# Shaping a minibinder against a Mesorhizobium toxin

The target is a toxin from an unclassified Mesorhizobium, and the sequence used here may be just one domain of it. The site spans several strands, the loops beside them and a small part of a helix.

Target sequence: MVLDKRAQDFVDEHSVPGNRFEDQWHGIEWLICRKPEKGLPRHPQEPSKFLLLVVTGYDLAGTKEVWVLYSYDDSDVVVHAVTFAPNKPETDE

The 64-residue starting binder: NAFLMRAFRESVWRVFKNAERKGREGDIDLILRIIKRVAIYLSLVGRGRMSFEEYERRVARLLQ

Predicted complex (target, then binder):
Amino acid sequence: MVLDKRAQDFVDEHSVPGNRFEDQWHGIEWLICRKPEKGLPRHPQEPSKFLLLVVTGYDLAGTKEVWVLYSYDDSDVVVHAVTFAPNKPETDE
Amino acid sequence: NAFLMRAFRESVWRVFKNAERKGREGDIDLILRIIKRVAIYLSLVGRGRMSFEEYERRVARLLQ
């Protein structure tokens, strides 16, 4: 697995002591490397080009929902970005 | 909710396809910004604050 600079910067920023993100990220890495075809959506003509993995968080554990944008081929997984899901608005727009 | 998850999956696919059609598939920040707005709209639908018809109009506007 290869992280693009944007993705690596996000992971480094959020992998701090007292934060469960590092453990969550290790689980995500393991999942993508073993089952890269599980991302959404799978493009029929380019099934590995752009995939979004949505990893739910747990409020009681203090972990946020994480989104991973990635591509893969027979040899590599390339992570283009890692981000948190958007915050829900408290009021209608 | 299986209906909303299906709608999200289909809209995400449309975002990727639209970016590819416009030669913008490498603009990761744009793609993620659009998908985050789609997720926000769907959360409003799920909470009864937006109709699904309005959701579809807003997604179409994002993809114009």

The structures and outcomes below come from prediction rather than measurement, so any effect on binding is at best a reasonable guess. Each variant is made from the incumbent, the best design so far, and compared with it. Replacements are always in the binder.

## The two helices and their footing

Q: What happens with K to V at position 36, in the binder's second helix?

A: The variant comes out behind in the prediction. Binder K36 lies against target W67, T83 and P86 and hydrogen-bonds to T83. With valine, the binder cannot be placed reliably. A short, nonpolar side chain presumably lacks both the reach and the bonding group this spot calls for. The starting design stays.

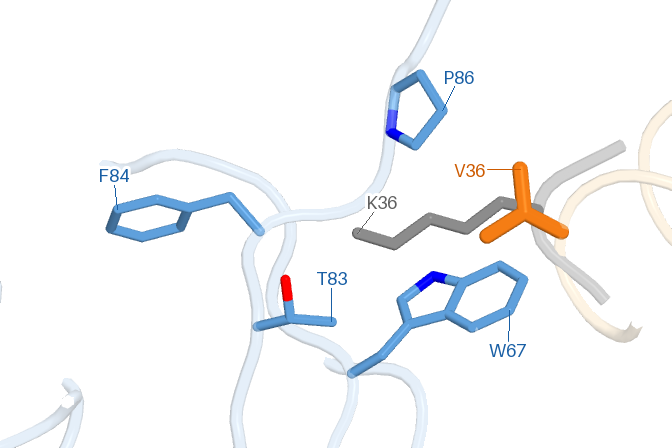
K to V at position 36 near target W67, T83, F84 and P86, with the old side chain gray, the new one orange and target residues blue. The close-ups each come from a single predicted structure, whose polar contacts are dashed; the text goes by what most predictions agree on, which may be fewer bonds.

Q: How does the first helix take R to K at position 9 with V to L at position 12?

A: This pair comes out far ahead in the prediction and becomes the incumbent. Binder K9 keeps arginine's contact with target L40 and adds P41. L12 reaches target L40 and L52 as well as P41, valine's only partner, and binder W13 gains target Q45 and E46. Leucine plausibly fills this hydrophobic patch better, though the two replacements share the credit.

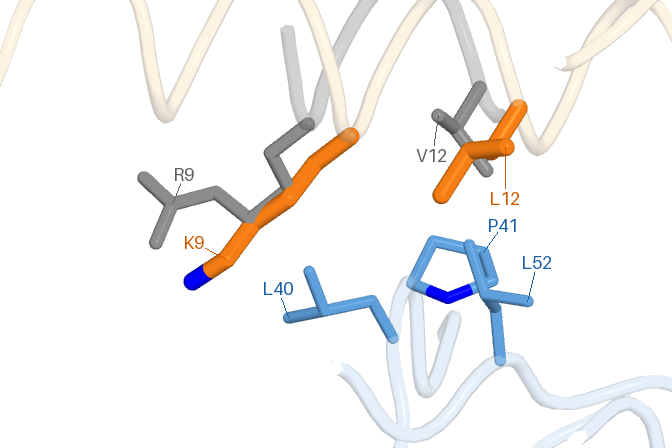
R to K at position 9 and V to L at position 12, beside target L40, P41 and L52.

Q: What about R to L at position 47, in the second helix, with R to F at position 49, in the following loop?

A: The prediction puts this variant behind, so the incumbent stands. Binder R47 hydrogen-bonds to the backbone of target P89 and touches E90, whereas leucine only rests against P89. R49 grazes target E90, and phenylalanine finds no lasting partner. Removing two positive charges beside an acidic stretch of the target may be part of the cost.

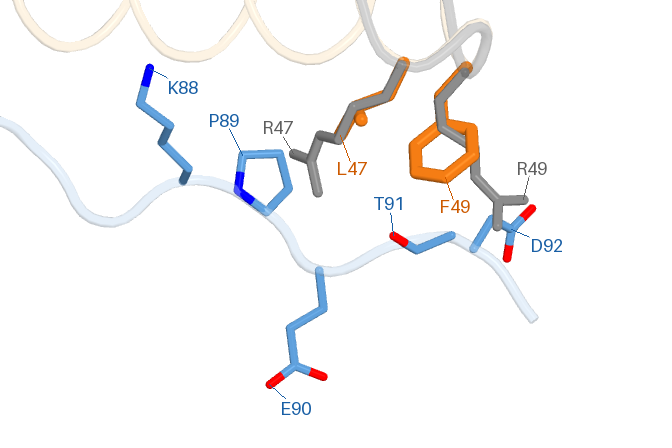
R to L at position 47 and R to F at position 49, near the target's K88 to D92 stretch.

Q: Where do L to K at position 12 and A to N at position 39 leave the design?

A: Far behind in the prediction, and neither is kept. In the incumbent, L12 sits among target L40, P41 and L52, and A39, in the second helix, meets target W67. The variant has no dependable binding arrangement. Both replacements bring polar groups to nonpolar surfaces, so either could be responsible.

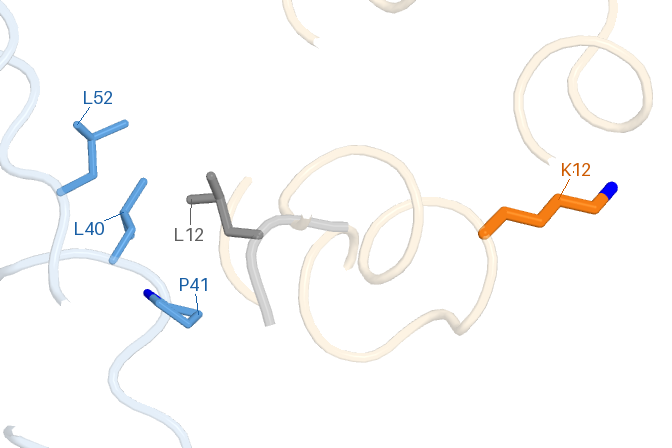
L to K at position 12 near target L40, P41 and L52, with the variant laid onto the earlier design's pose.

Q: And L to M at position 12, paired with I to V at position 35 in the second helix?

A: This variant also comes out far behind in the prediction and is dropped. Binder M12 holds target L52 but loses L40 and P41, while V35 still touches target W67. Binder W13 and F16 shift toward target R42, with F16 leaving P41. Both new residues are hydrophobic, which suggests that shape matters as well as greasiness.

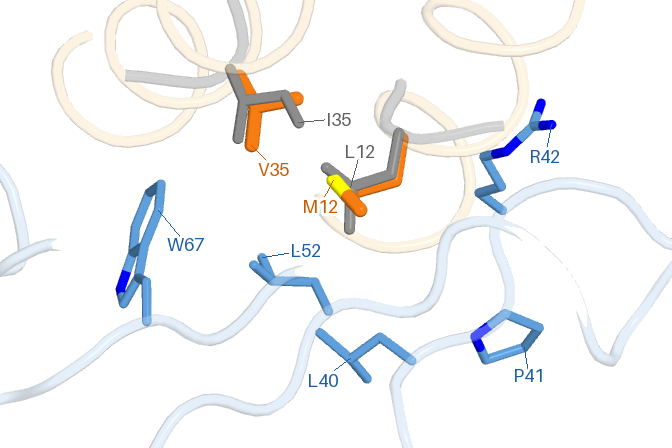
L to M at position 12 and I to V at position 35, with target L40, P41, R42, L52 and W67.

## The second helix and the target's tail

Q: What follows from K to M at position 9 together with R to L at position 47?

A: The incumbent stays, as the pair comes out behind in the prediction. Binder M9 meets target L40 and P41 just as lysine does. L47 touches target P89 and T91 but gives up the backbone hydrogen bond and the E90 contact. That loss is a possible cause, though a salt bridge between binder E25 and target K49 also disappears.

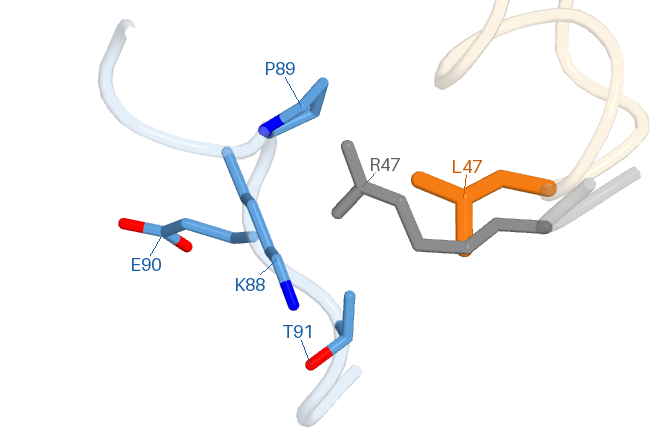
R to L at position 47, beside target K88, P89, E90 and T91.

Q: How does the binder fare with E to Q at position 25, in the loop before the second helix, and L to I at position 32, within that helix?

A: It comes out behind in the prediction, and both are discarded. Binder E25 forms a salt bridge with target K49 and lies against F50; neutral glutamine only brushes F50. I32 keeps target L69 and adds A81. The lost charge pair may matter, as may isoleucine's weaker preference for helices.

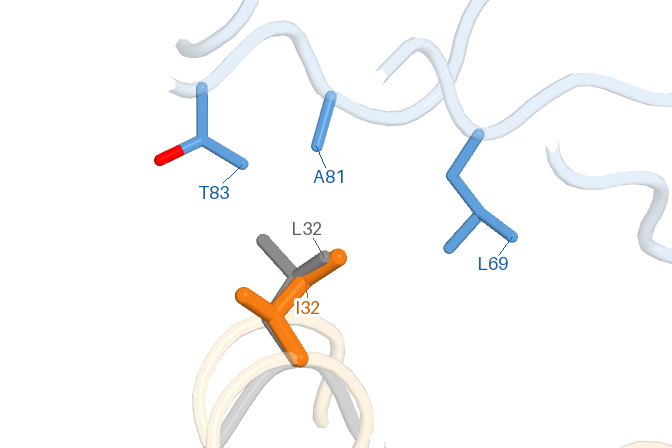
L to I at position 32, near target L69, A81 and T83.

Q: What does I to W at position 40, in the second helix, do?

A: The prediction leaves it far behind the incumbent, which remains. Isoleucine lies against target P86 and P89. Tryptophan leaves P86 and spreads over N87, K88 and P89, while binder K36 loses its packing against target T83. The large ring may disturb how the helix sits.

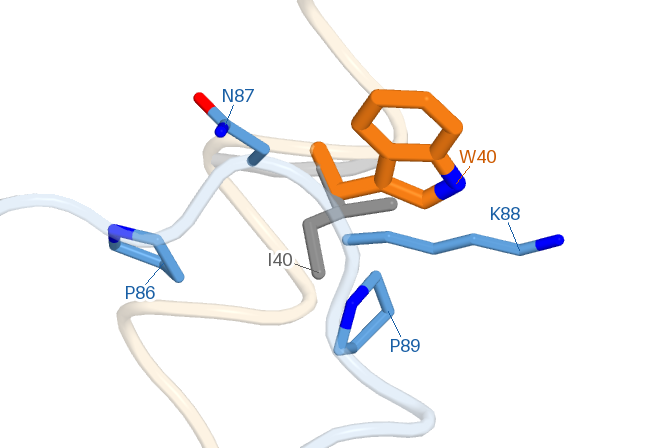
I to W at position 40, against target P86, N87, K88 and P89.

Q: What comes of I to M at position 35 with R to W at position 47?

A: The pair comes out far behind in the prediction and is set aside. Binder M35 scarcely reaches target W67. W47 lies on target K88 and P89, without arginine's backbone hydrogen bond. In the first helix, L12 loses target L40, and W13 loses Q45 and E46. Both helices appear to be affected, and the blame cannot be divided.

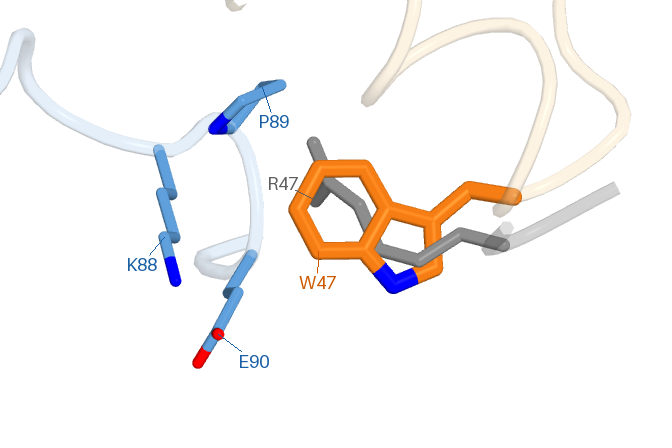
R to W at position 47, near target K88, P89 and E90.

## The hydrophobic face and its polar edges

Q: How does F to M at position 16, in the first helix, compare?

A: Methionine comes out behind in the prediction, so phenylalanine stays. Binder F16 spans target P41, F50 and L69, but M16 retains only F50. Binder E20 also loses its salt bridge to target K49. A broad, flat ring seems to connect these surfaces better than a slim, flexible chain.

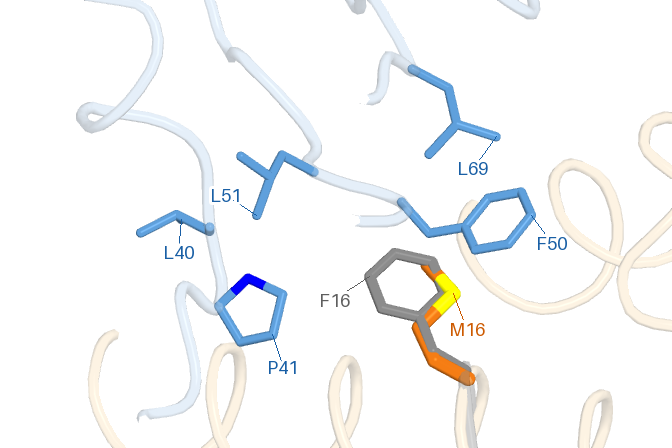
F to M at position 16, among target L40, P41, F50, L51 and L69.

Q: What is the effect of E to R at position 20, in the first helix, with A to G at position 39?

A: The variant comes out about level in the prediction and does not displace the incumbent. Binder E20 pairs with target K49 but sits near the like-charged E46. R20 instead forms a salt bridge with E46, while binder K17 loses its own to that residue. G39 makes only faint contact with target W67. Gains and losses may cancel.

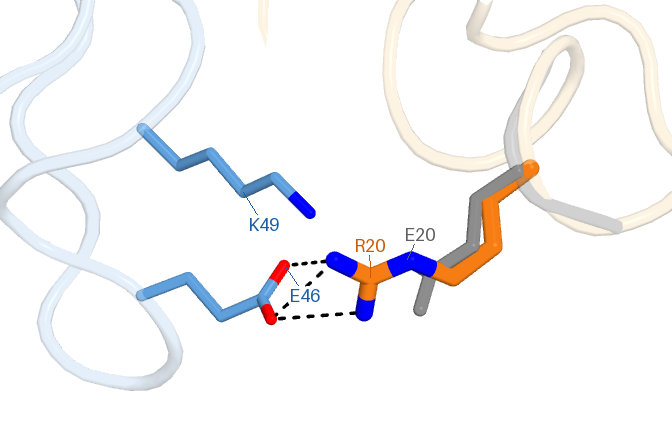
E to R at position 20, with target E46 and K49.

Q: What about I to Q at position 40?

A: Glutamine comes out ahead in the prediction, giving a new incumbent. It preserves the contacts with target P86 and P89 and adds a hydrogen bond to the backbone of N87. The gain comes even though binder E25 loses its salt bridge to target K49 and L32 loses target L69. A slender side chain with a polar tip appears to suit a loop with backbone available for bonding.

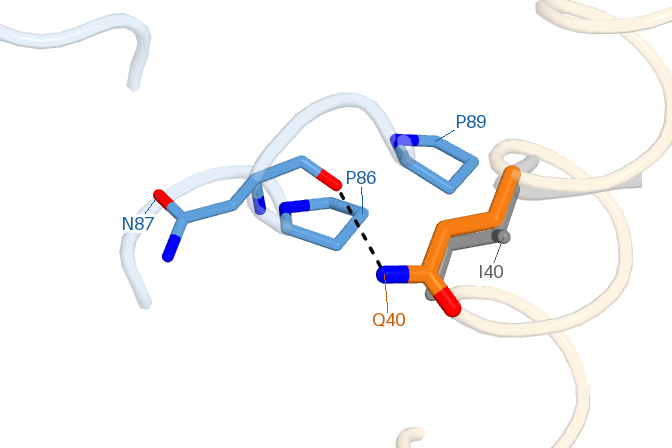
I to Q at position 40, beside target P86, N87 and P89.

Q: How does I to Y at position 35 turn out?

A: It comes out behind in the prediction and is not carried forward. In this incumbent, I35 touches both L52 and W67 of the target. Tyrosine keeps only W67, and binder F8 and L12 lose target L52 and L40, respectively. The bulkier ring may unsettle the neighbouring first helix.

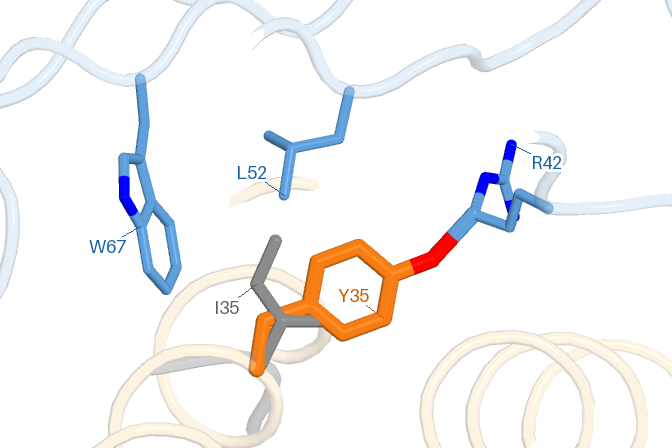
I to Y at position 35, near target R42, L52 and W67.

Q: What happens with L to T at position 12 and R to Q at position 49?

A: The prediction places the pair far behind, with no trustworthy pose, and the incumbent holds. Threonine is shorter and more polar than the leucine that spans target L40, P41 and L52. Binder R49, which now hydrogen-bonds to the backbone of target E90, is also gone. Either loss could contribute.

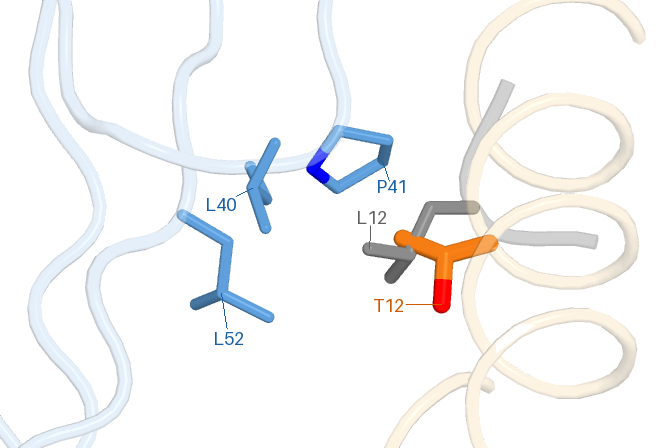
L to T at position 12, with target L40, P41 and L52.

## The strands and their flanking loops

Q: How does the site respond to K to F at position 36?

A: Phenylalanine comes out far behind in the prediction, and lysine is retained. The ring touches target W67 and P86 but loses T83 and the hydrogen bond to it. Binder Q40 also loses target P86 and its bond to N87. As with valine, the missing polar tip is a likely factor.

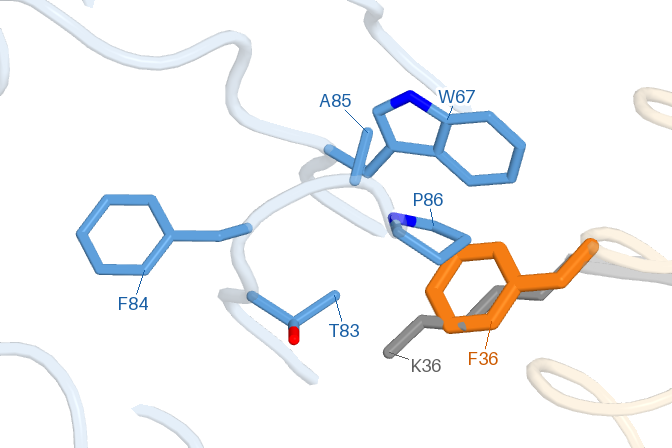
K to F at position 36, near target W67, T83, F84, A85 and P86.

Q: And K to W at position 36 with S to W at position 43, farther along the second helix?

A: Together they come out far behind in the prediction and are left out. Binder W36 touches target W67, T83 and P86 but makes no hydrogen bond to T83. W43 lies against target K88 and P89, where serine only skims K88, and binder R47 loses its bond to P89. The result fits a need for lysine at 36, though W43 is not tested alone.

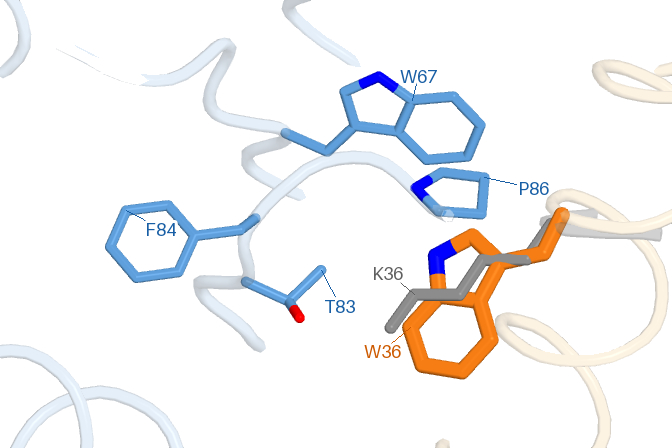
K to W at position 36, with target W67, T83, F84 and P86.

Q: What results from W to Y at position 13, in the first helix, and S to Y at position 43?

A: This variant comes out ahead in the prediction and takes over as the incumbent. Binder W13 touches target P41, H43, Q45 and E46, hydrogen-bonding to H43. Y13 keeps P41 and H43, adds S48 and bonds to the backbone of E46 instead. Binder F16 gains target S48 and L51, and Y43 rests against target K88 and P89. A better fit to either loop could explain the gain.

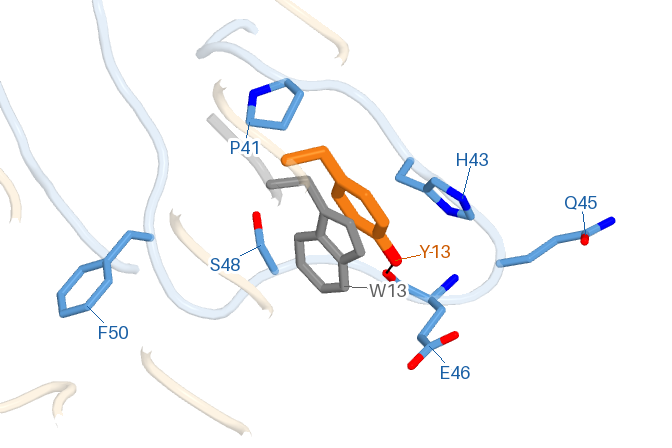
W to Y at position 13, among target P41, H43, Q45, E46, S48 and F50.

Q: Where does F to M at position 8, in the first helix, lead when combined with L to V at position 32?

A: The pair comes out far behind in the prediction, leaving the incumbent in place. Binder F8 covers target L40, L52 and W67, whereas methionine just grazes L52. L32 sits against target L69 and A81, while valine makes only glancing contact with those and T83. Binder Y13 also loses its bond to target E46. Both smaller side chains probably leave the interface underfilled.

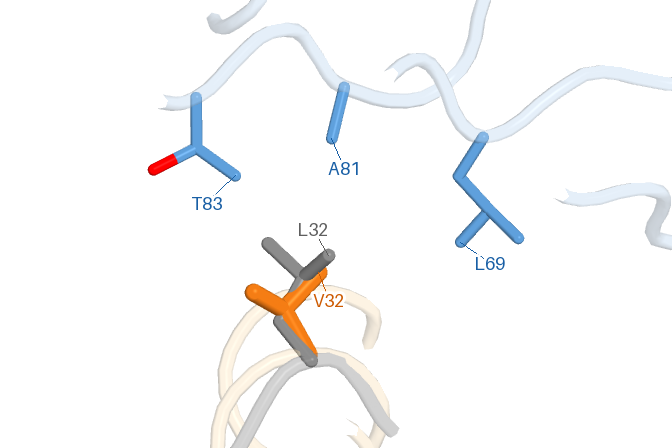
L to V at position 32, near target L69, A81 and T83.

## What this target wants

The best design carries K9, L12, Y13, Q40 and Y43 in place of the starting residues. It comes out far ahead of the start in the prediction, and its interface is modelled with confidence.

Final sequence: NAFLMRAFKESLYRVFKNAERKGREGDIDLILRIIKRVAQYLYLVGRGRMSFEEYERRVARLLQ

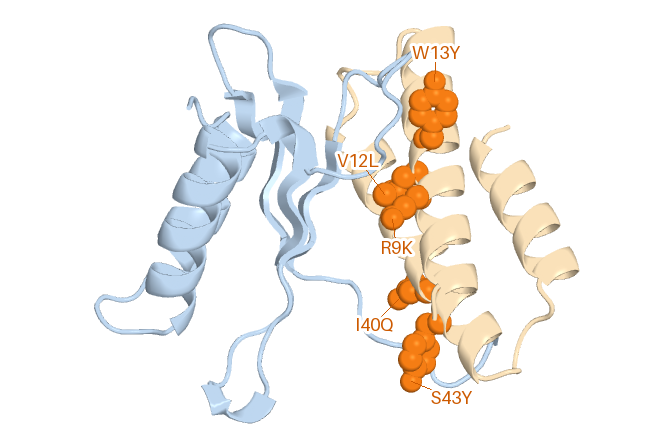
The whole final complex, with the target pale blue, the binder pale orange and the side chains that differ from the start as orange spheres.

The predictions favor a closely fitted hydrophobic centre. Binder F8, L12 and F16 cover target L40, P41, F50, L52, W67 and L69, with L32 and I35 completing the surface from the second helix. Single replacements support phenylalanine at 16 and isoleucine at 35; the evidence for 8, 12 and 32 comes from pairs.

Around that centre, they favor side chains that both pack and hydrogen-bond: lysine at 36 for target T83, glutamine at 40 for the backbone of target N87, and tyrosine at 13 for the backbone of target E46. Y13 is supported only together with Y43, which covers target K88 and P89. Arginine looks worth keeping at 47, although it is never replaced alone.

The predictions argue against short or polar residues at 12, methionine in place of the central hydrophobic residues, and large rings at 35, 36 or 40. On this target, a side chain's shape and the placement of its polar tip appear to count for more than added bulk.